Q: What is the target, and how does the starting design sit on it?

A: The target is an Hpt domain-containing protein from unclassified Lachnospiraceae: MDLQTKMRLERLGMDVPSTLARFLDNEKMLIKFLKKFEADDNMVKLTAAIKGGDVKTAFEAAHVLKGISANLSLGNLNTLISEQTELLRKEHLTQAGKMLPEVQEAYDEAKQIISILKV

The starting binder is a nanobody, numbered sequentially along its chain: QVQLVESGGGLVQAEGSLRLSCLVSGDNVRFYFVGWYRQAPGKQREFVARINGFGGINYADSVRGRFTISKDNSKKTLYLQMGSLQPEDTAVYYCRLIFRGIYWGQGTQVTVSS

Nothing here has been made or tested; structures and binding effects alike are predictions. The binder's CDR1 meets target Glu10, Arg11, Asn76 and Glu102. CDR2 lies against target Arg11 and the helix bearing Glu105 and Glu109, while CDR3 reaches target Asp15, Thr79, Leu80 and Glu102.

Q: Take R30K+Y32S+F33L+I98Y. Arg30 pairs with target Glu10, Tyr32 touches Arg11, Phe33 meets Asn76 and Glu102, and Ile98 covers Asn76, Thr79 and Leu80. Is this mutant predicted to retain less affinity than its parent, the best design so far?

A: Yes, far less. No reliable pose emerges, so no single substitution can be blamed.

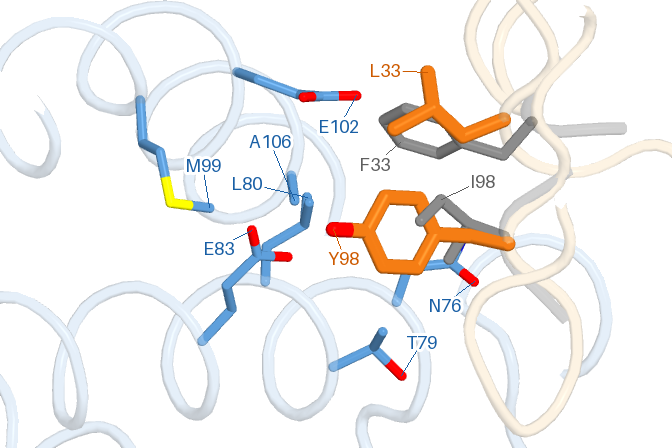
I98Y and F33L overlaid on the parent's pose near target Asn76, Leu80 and Glu102, with old side chains gray, new ones orange and target residues blue. In every panel, a dashed line is a polar contact in that particular model; the description keeps to bonds found in a majority of the models.

Q: In Y32W+R100L+I102L, Tyr32 starts against target Arg11, Arg100 paired with Asp15, and Ile102 on Thr79. Is the prediction beneficial, detrimental or neutral?

A: Strongly detrimental, with no dependable placement. Leucine cannot replace Arg100's polar bonding, which may contribute.

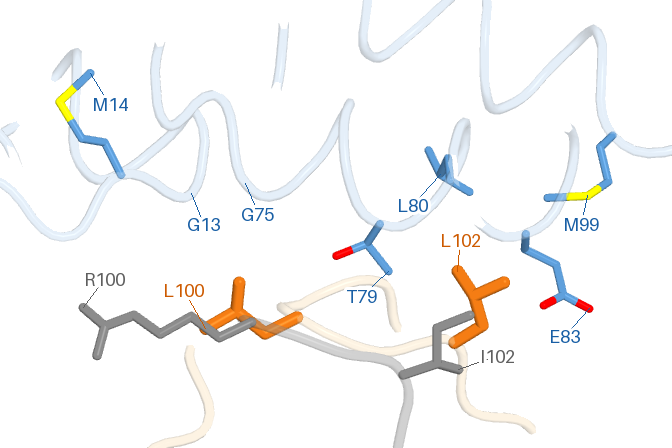
R100L and I102L near target Gly13, Met14 and Thr79.

Q: R30K+F54D+R96G alters the salt bridges to target Glu10 and Glu102, plus Phe54, which contacts target Arg8, Arg11, Leu12, Glu109 and Ile113. Would the predicted grip loosen?

A: Yes, greatly, leaving the pose uncertain. Removing Arg96's charge while adding an acid near target Glu109 may suit this acidic surface poorly.

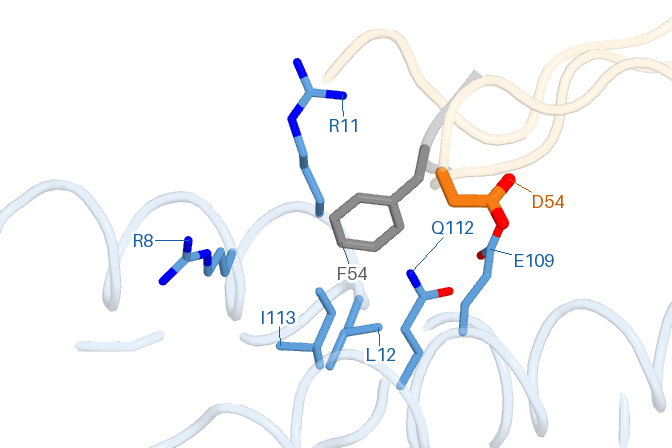
F54D overlaid on the parent's pose near target Leu12, Glu109 and Ile113.

Q: Y32W+N52Q+F54W enlarges those same aromatics and Asn52, which hydrogen-bonds to target Glu109. Is predicted binding worse?

A: Yes, much worse. Trp32 adds target Glu10, but Gln52 lacks the hydrogen bond and Trp54 leaves target Arg11 and Leu12. The added bulk may fit badly.

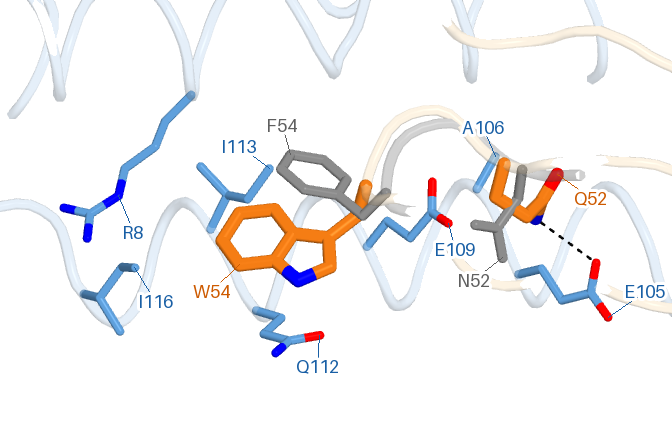
F54W and N52Q near target Arg8, Glu105 and Glu109.

Q: F33I+N52V replaces Phe33, on target Asn76 and Glu102, and Asn52, on Glu109. Does predicted affinity fall?

A: Yes. Ile33 keeps only target Asn76, and Val52 shifts to Glu105. Binder Arg50 trades target Glu105 for Glu102, and Gly53 releases Glu109, suggesting a less favorable seating of CDR2.

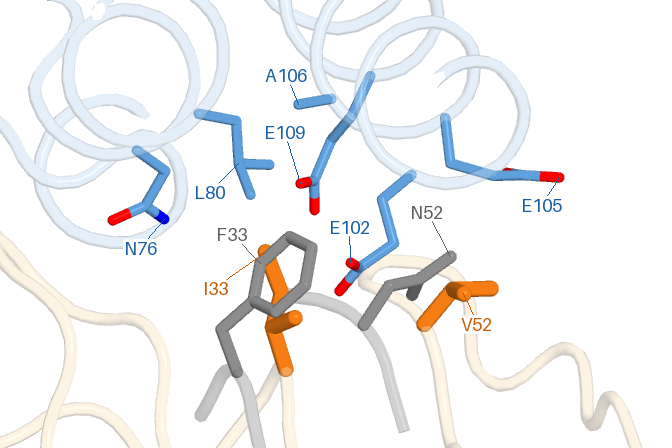
F33I and N52V near target Asn76, Glu105 and Glu109.

Q: N52I+G101L+I102V changes Asn52 again, along with Gly101 and Ile102, both touching target Thr79. Which label fits the prediction?

A: Detrimental. Leu101 and Val102 merely graze target Thr79. Ile52 lies against target Glu102 and Glu105, whose charges a hydrocarbon probably serves poorly.

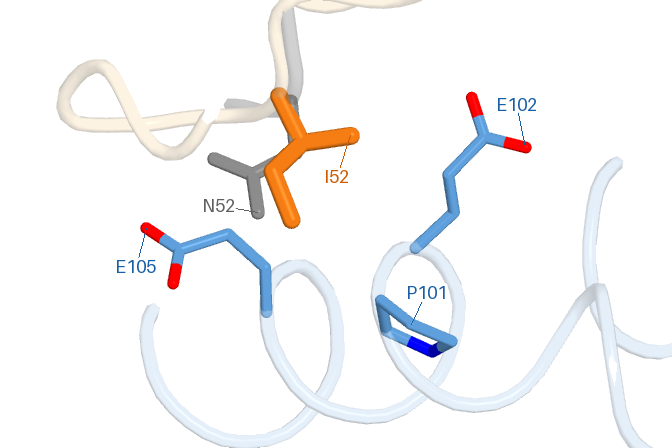
N52I near target Glu102 and Glu105, with the parent overlaid on the new pose.

Q: F33L+G53D+I102L involves Phe33 on target Asn76 and Glu102, Gly53 backbone-bonded to Arg11 and Glu109, and Ile102 on Thr79. Would the modelled hold weaken?

A: Yes. Asp53 pairs with target Arg11 but sits near Glu109, where repulsion may outweigh that gain. Leu33 keeps only target Glu102, and Leu102 makes little contact.

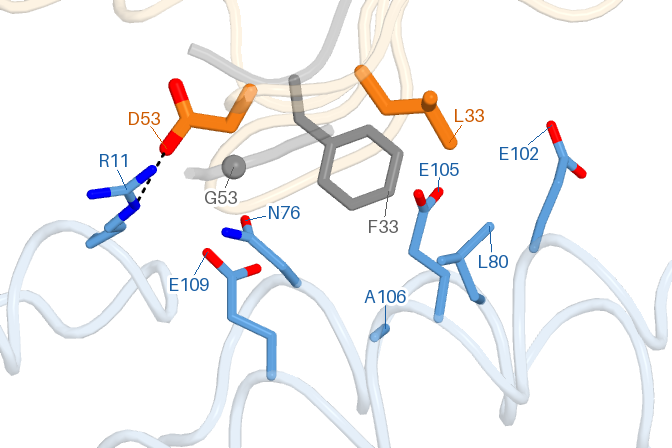
F33L and G53D near target Arg11, Glu102 and Glu109.

Q: R30H+Y32D+F54I swaps the partners of target Glu10, Arg11 and the Leu12–Ile113 patch. Is it expected to bind worse?

A: No, about equally, so the parent stays. His30 rests on target Glu10, Asp32 brushes Arg11, and Ile54 covers Glu109, Gln112 and Ile113. The original side chains appear replaceable.

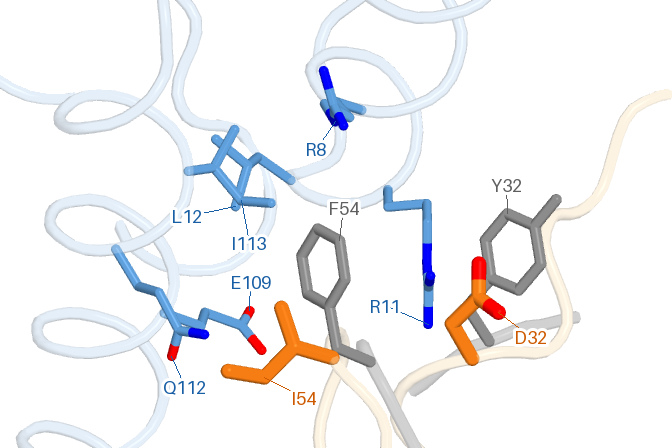
F54I and Y32D near target Arg11, Glu109 and Ile113.

Q: R30N+G53S changes Arg30, paired with target Glu10, and Gly53, bonded to Arg11 and Glu109. Is less affinity predicted?

A: No, about the same, and it is not kept. Asn30 bonds to target Glu10's backbone, and Ser53 to Arg11, Asn76 and Glu109. These bonds may merely replace ones to water.

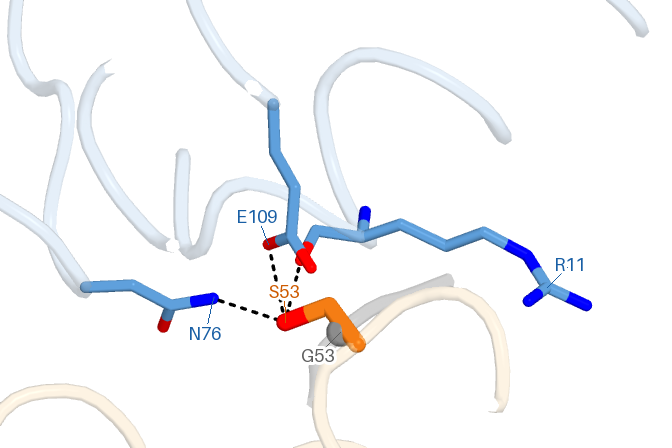
G53S near target Arg11, Asn76 and Glu109.

Q: G53F+R100H changes that glycine and the arginine paired with target Asp15. How is it labelled computationally?

A: Severely detrimental, without a credible pose. The phenyl ring may crowd the interface, and histidine lacks arginine's reach and dependable charge.

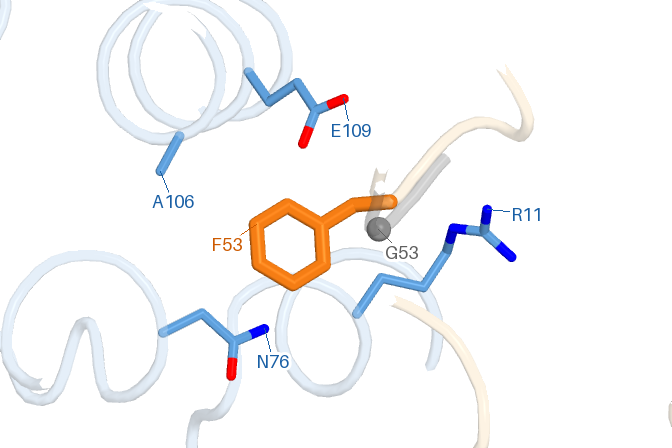
G53F near target Arg11, Asn76 and Glu109.

Q: In I98V+F99L, Ile98 starts on target Asn76, Thr79 and Leu80, while Phe99 has no stable partner. Would the predicted grip slacken?

A: No, it tightens, making this the parent. Val98 keeps target Thr79 and Leu80, and Leu99 remains unengaged. Binder Tyr32 gains target Glu10, while Arg100 loses its salt bridge. These contacts don't explain the improvement.

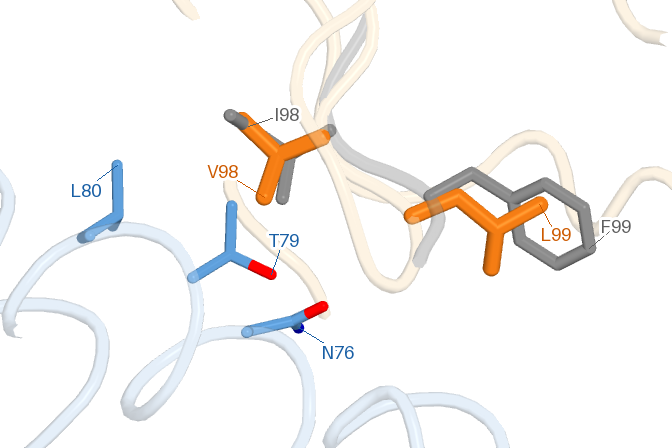
I98V and F99L near target Asn76, Thr79 and Leu80.

Q: Y32H+G53S+G56R alters Tyr32, now on target Glu10 and Arg11, Gly53, bonded to Arg11 and Glu109, and the unengaged Gly56. Is modelled binding poorer?

A: Yes. Ser53 adds hydrogen bonds, but His32 keeps only target Arg11 and Arg56 finds no partner. Binder Phe33 and Phe54 also shed contacts, possibly outweighing the new bonds.

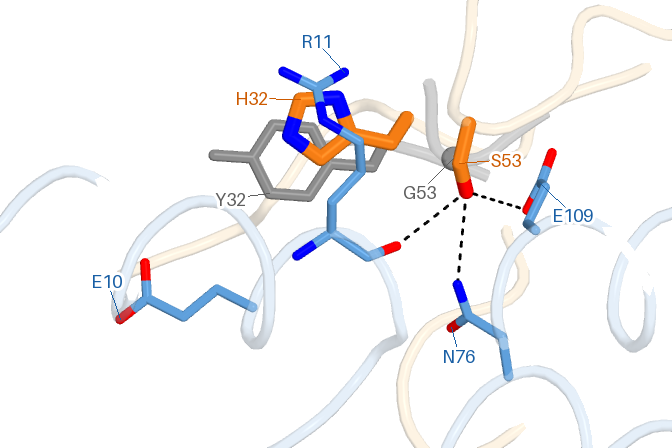
G53S and Y32H near target Glu10, Arg11 and Glu109.

Q: R30K+F54G+R96G+G101I changes the arginines paired with target Glu10 and Glu102, Phe54 on the Leu12–Ile113 patch, and Gly101 on Thr79. Does expected affinity drop?

A: Yes, sharply, and no trustworthy pose remains. Losing Arg96's salt bridge is again a suspect, though never isolated.

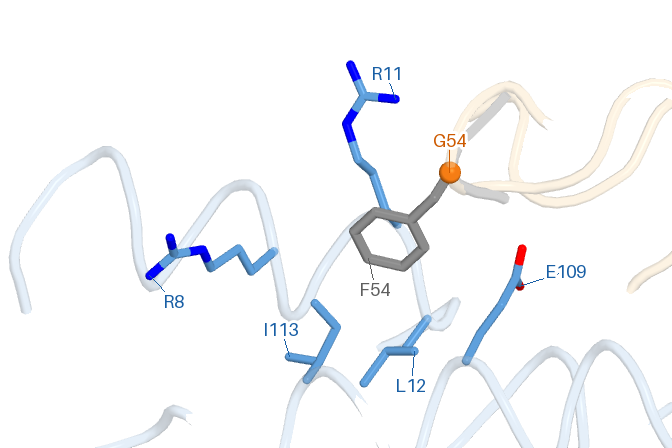
F54G overlaid on the parent's pose near target Arg11, Leu12 and Ile113.

Q: Before R30V+F33L+L99W+I102F, Arg30 pairs with target Glu10, Phe33 touches Asn76 and Leu80, Leu99 is free, and Ile102 meets Thr79. Which predicted label applies?

A: Beneficial, and all are carried forward. Val30 only skims target Glu10 and Leu33 keeps Asn76, but Trp99 reaches Glu10 and Gly13, and Phe102 spans Thr79, Leu80 and Glu83. Broader aromatic packing by CDR3 plausibly helps, though the credit cannot be separated.

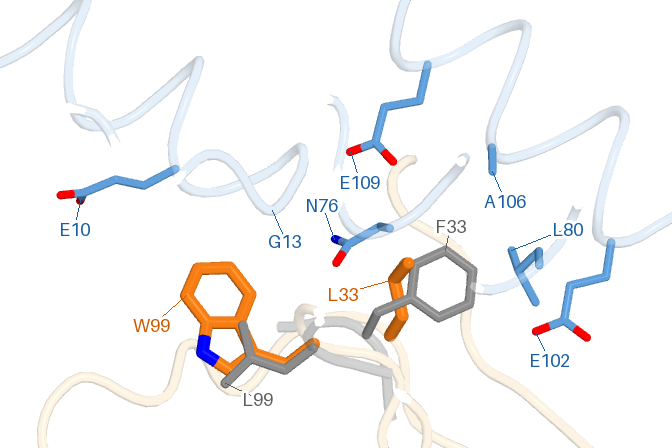
F33L and L99W near target Glu10, Gly13 and Asn76.

Q: Next is Y32F+G53S+F102S. Tyr32 now touches target Arg11 and bonds to Glu109, Gly53 grazes Glu109, and Phe102 covers the Leu80 patch. Would the computed grip loosen?

A: Yes. Phe32 loses target Glu109, Ser102 only bonds to Glu83, and binder Val98 leaves Leu80. Ser53's new hydrogen bonds apparently cannot offset these losses.

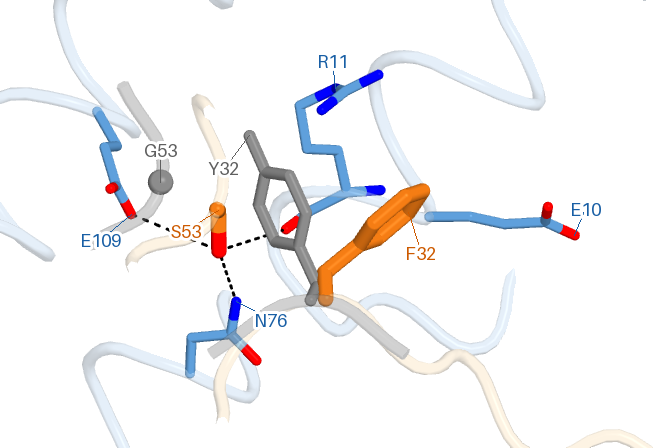
G53S and Y32F near target Arg11, Asn76 and Glu109.

Q: Consider L33V+R100K. Leu33 rests on target Asn76, while Arg100 bonds to Asn76 and the Gly13 and Met14 backbone, and again pairs with Asp15. Is predicted binding worse?

A: Yes. Val33 only brushes target Glu102. Lys100 still contacts target Gly13 and Asn76 but loses the bonds to the Gly13–Asp15 loop, suggesting that arginine's branched hydrogen-bonding tip matters beyond its charge.

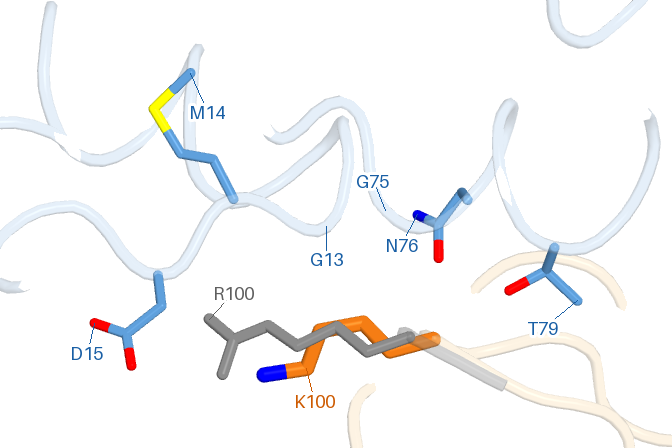
R100K near target Gly13, Met14 and Asp15.

Q: V30L+G101E replaces Val30, grazing target Glu10, and Gly101, backbone-bonded to Thr79. Is less affinity expected?

A: No, it is roughly unchanged, so the parent stands. Leu30 reaches target Glu10 and Arg11 without evident benefit. Glu101 keeps the Thr79 bond, which needs only backbone atoms.

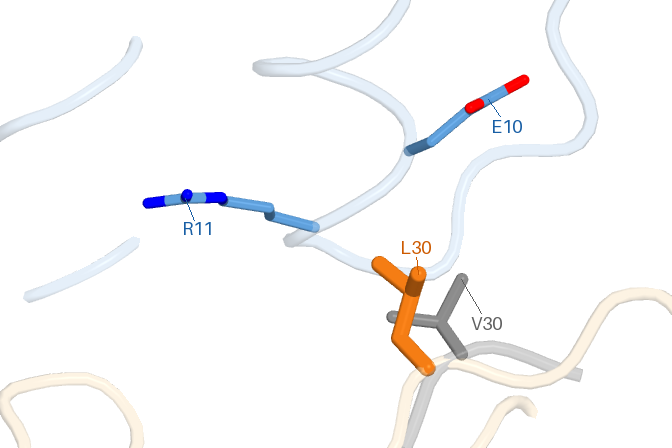
V30L near target Glu10 and Arg11.

Q: Y32M+F54S+G101R changes Tyr32 on target Arg11 and Glu109, Phe54, now on Asp108, Glu109 and Gln112, and Gly101 on Thr79. What is the predicted label?

A: Beneficial, and it is kept. Met32 retains target Arg11, Ser54 disengages, and Arg101 preserves the Thr79 bond, joined by binder Arg100. Removing a ring from acidic surroundings and adding positive charge may help, but the contacts don't settle it.

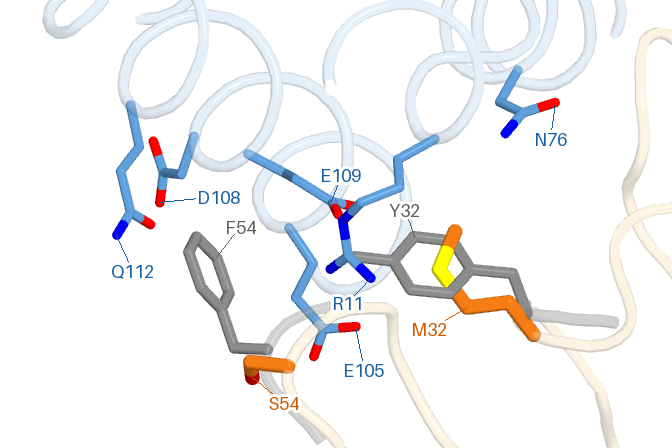
Y32M and F54S near target Arg11, Asp108 and Glu109.

Q: Which design is best overall?

A: That last mutant, carrying R30V+Y32M+F33L+F54S+I98V+F99W+G101R+I102F, has a confidently modelled interface and is predicted to bind far better than the start: QVQLVESGGGLVQAEGSLRLSCLVSGDNVVFMLVGWYRQAPGKQREFVARINGSGGINYADSVRGRFTISKDNSKKTLYLQMGSLQPEDTAVYYCRLVWRRFYWGQGTQVTVSS

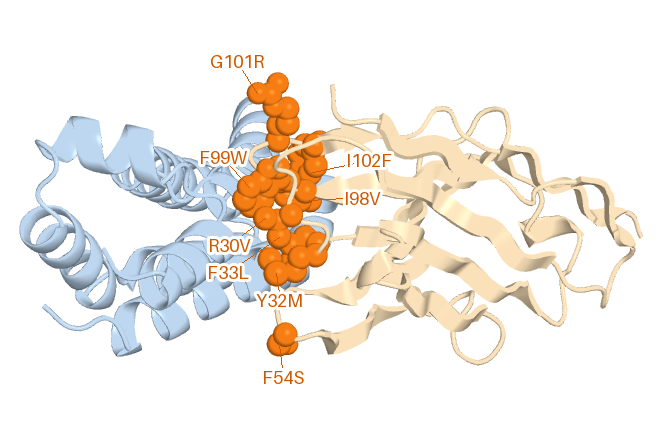
The final complex, with the target pale blue, the binder pale orange and side chains differing from the start as orange spheres.

Q: What does this target want from a binder?

A: The predictions favor an interface centered on CDR3, with Val98 and Phe102 covering target Thr79 and Leu80, Trp99 against Glu10 and Gly13, and Arg100 bonding to the Gly13–Asp15 loop. They also favor positive and polar partners for the acidic helix: binder Arg96 for target Glu102, and Arg50 and Asn58 for Glu105. Binder Met32 and Leu33 supply moderate packing on target Arg11 and Asn76, while positions 30, 54 and 101 accept varied side chains.

They argue against replacing binder Asn52, Arg96 or Arg100, shrinking Phe102, or putting bulk or negative charge at Gly53. Since every mutant combines substitutions, these preferences remain inferences.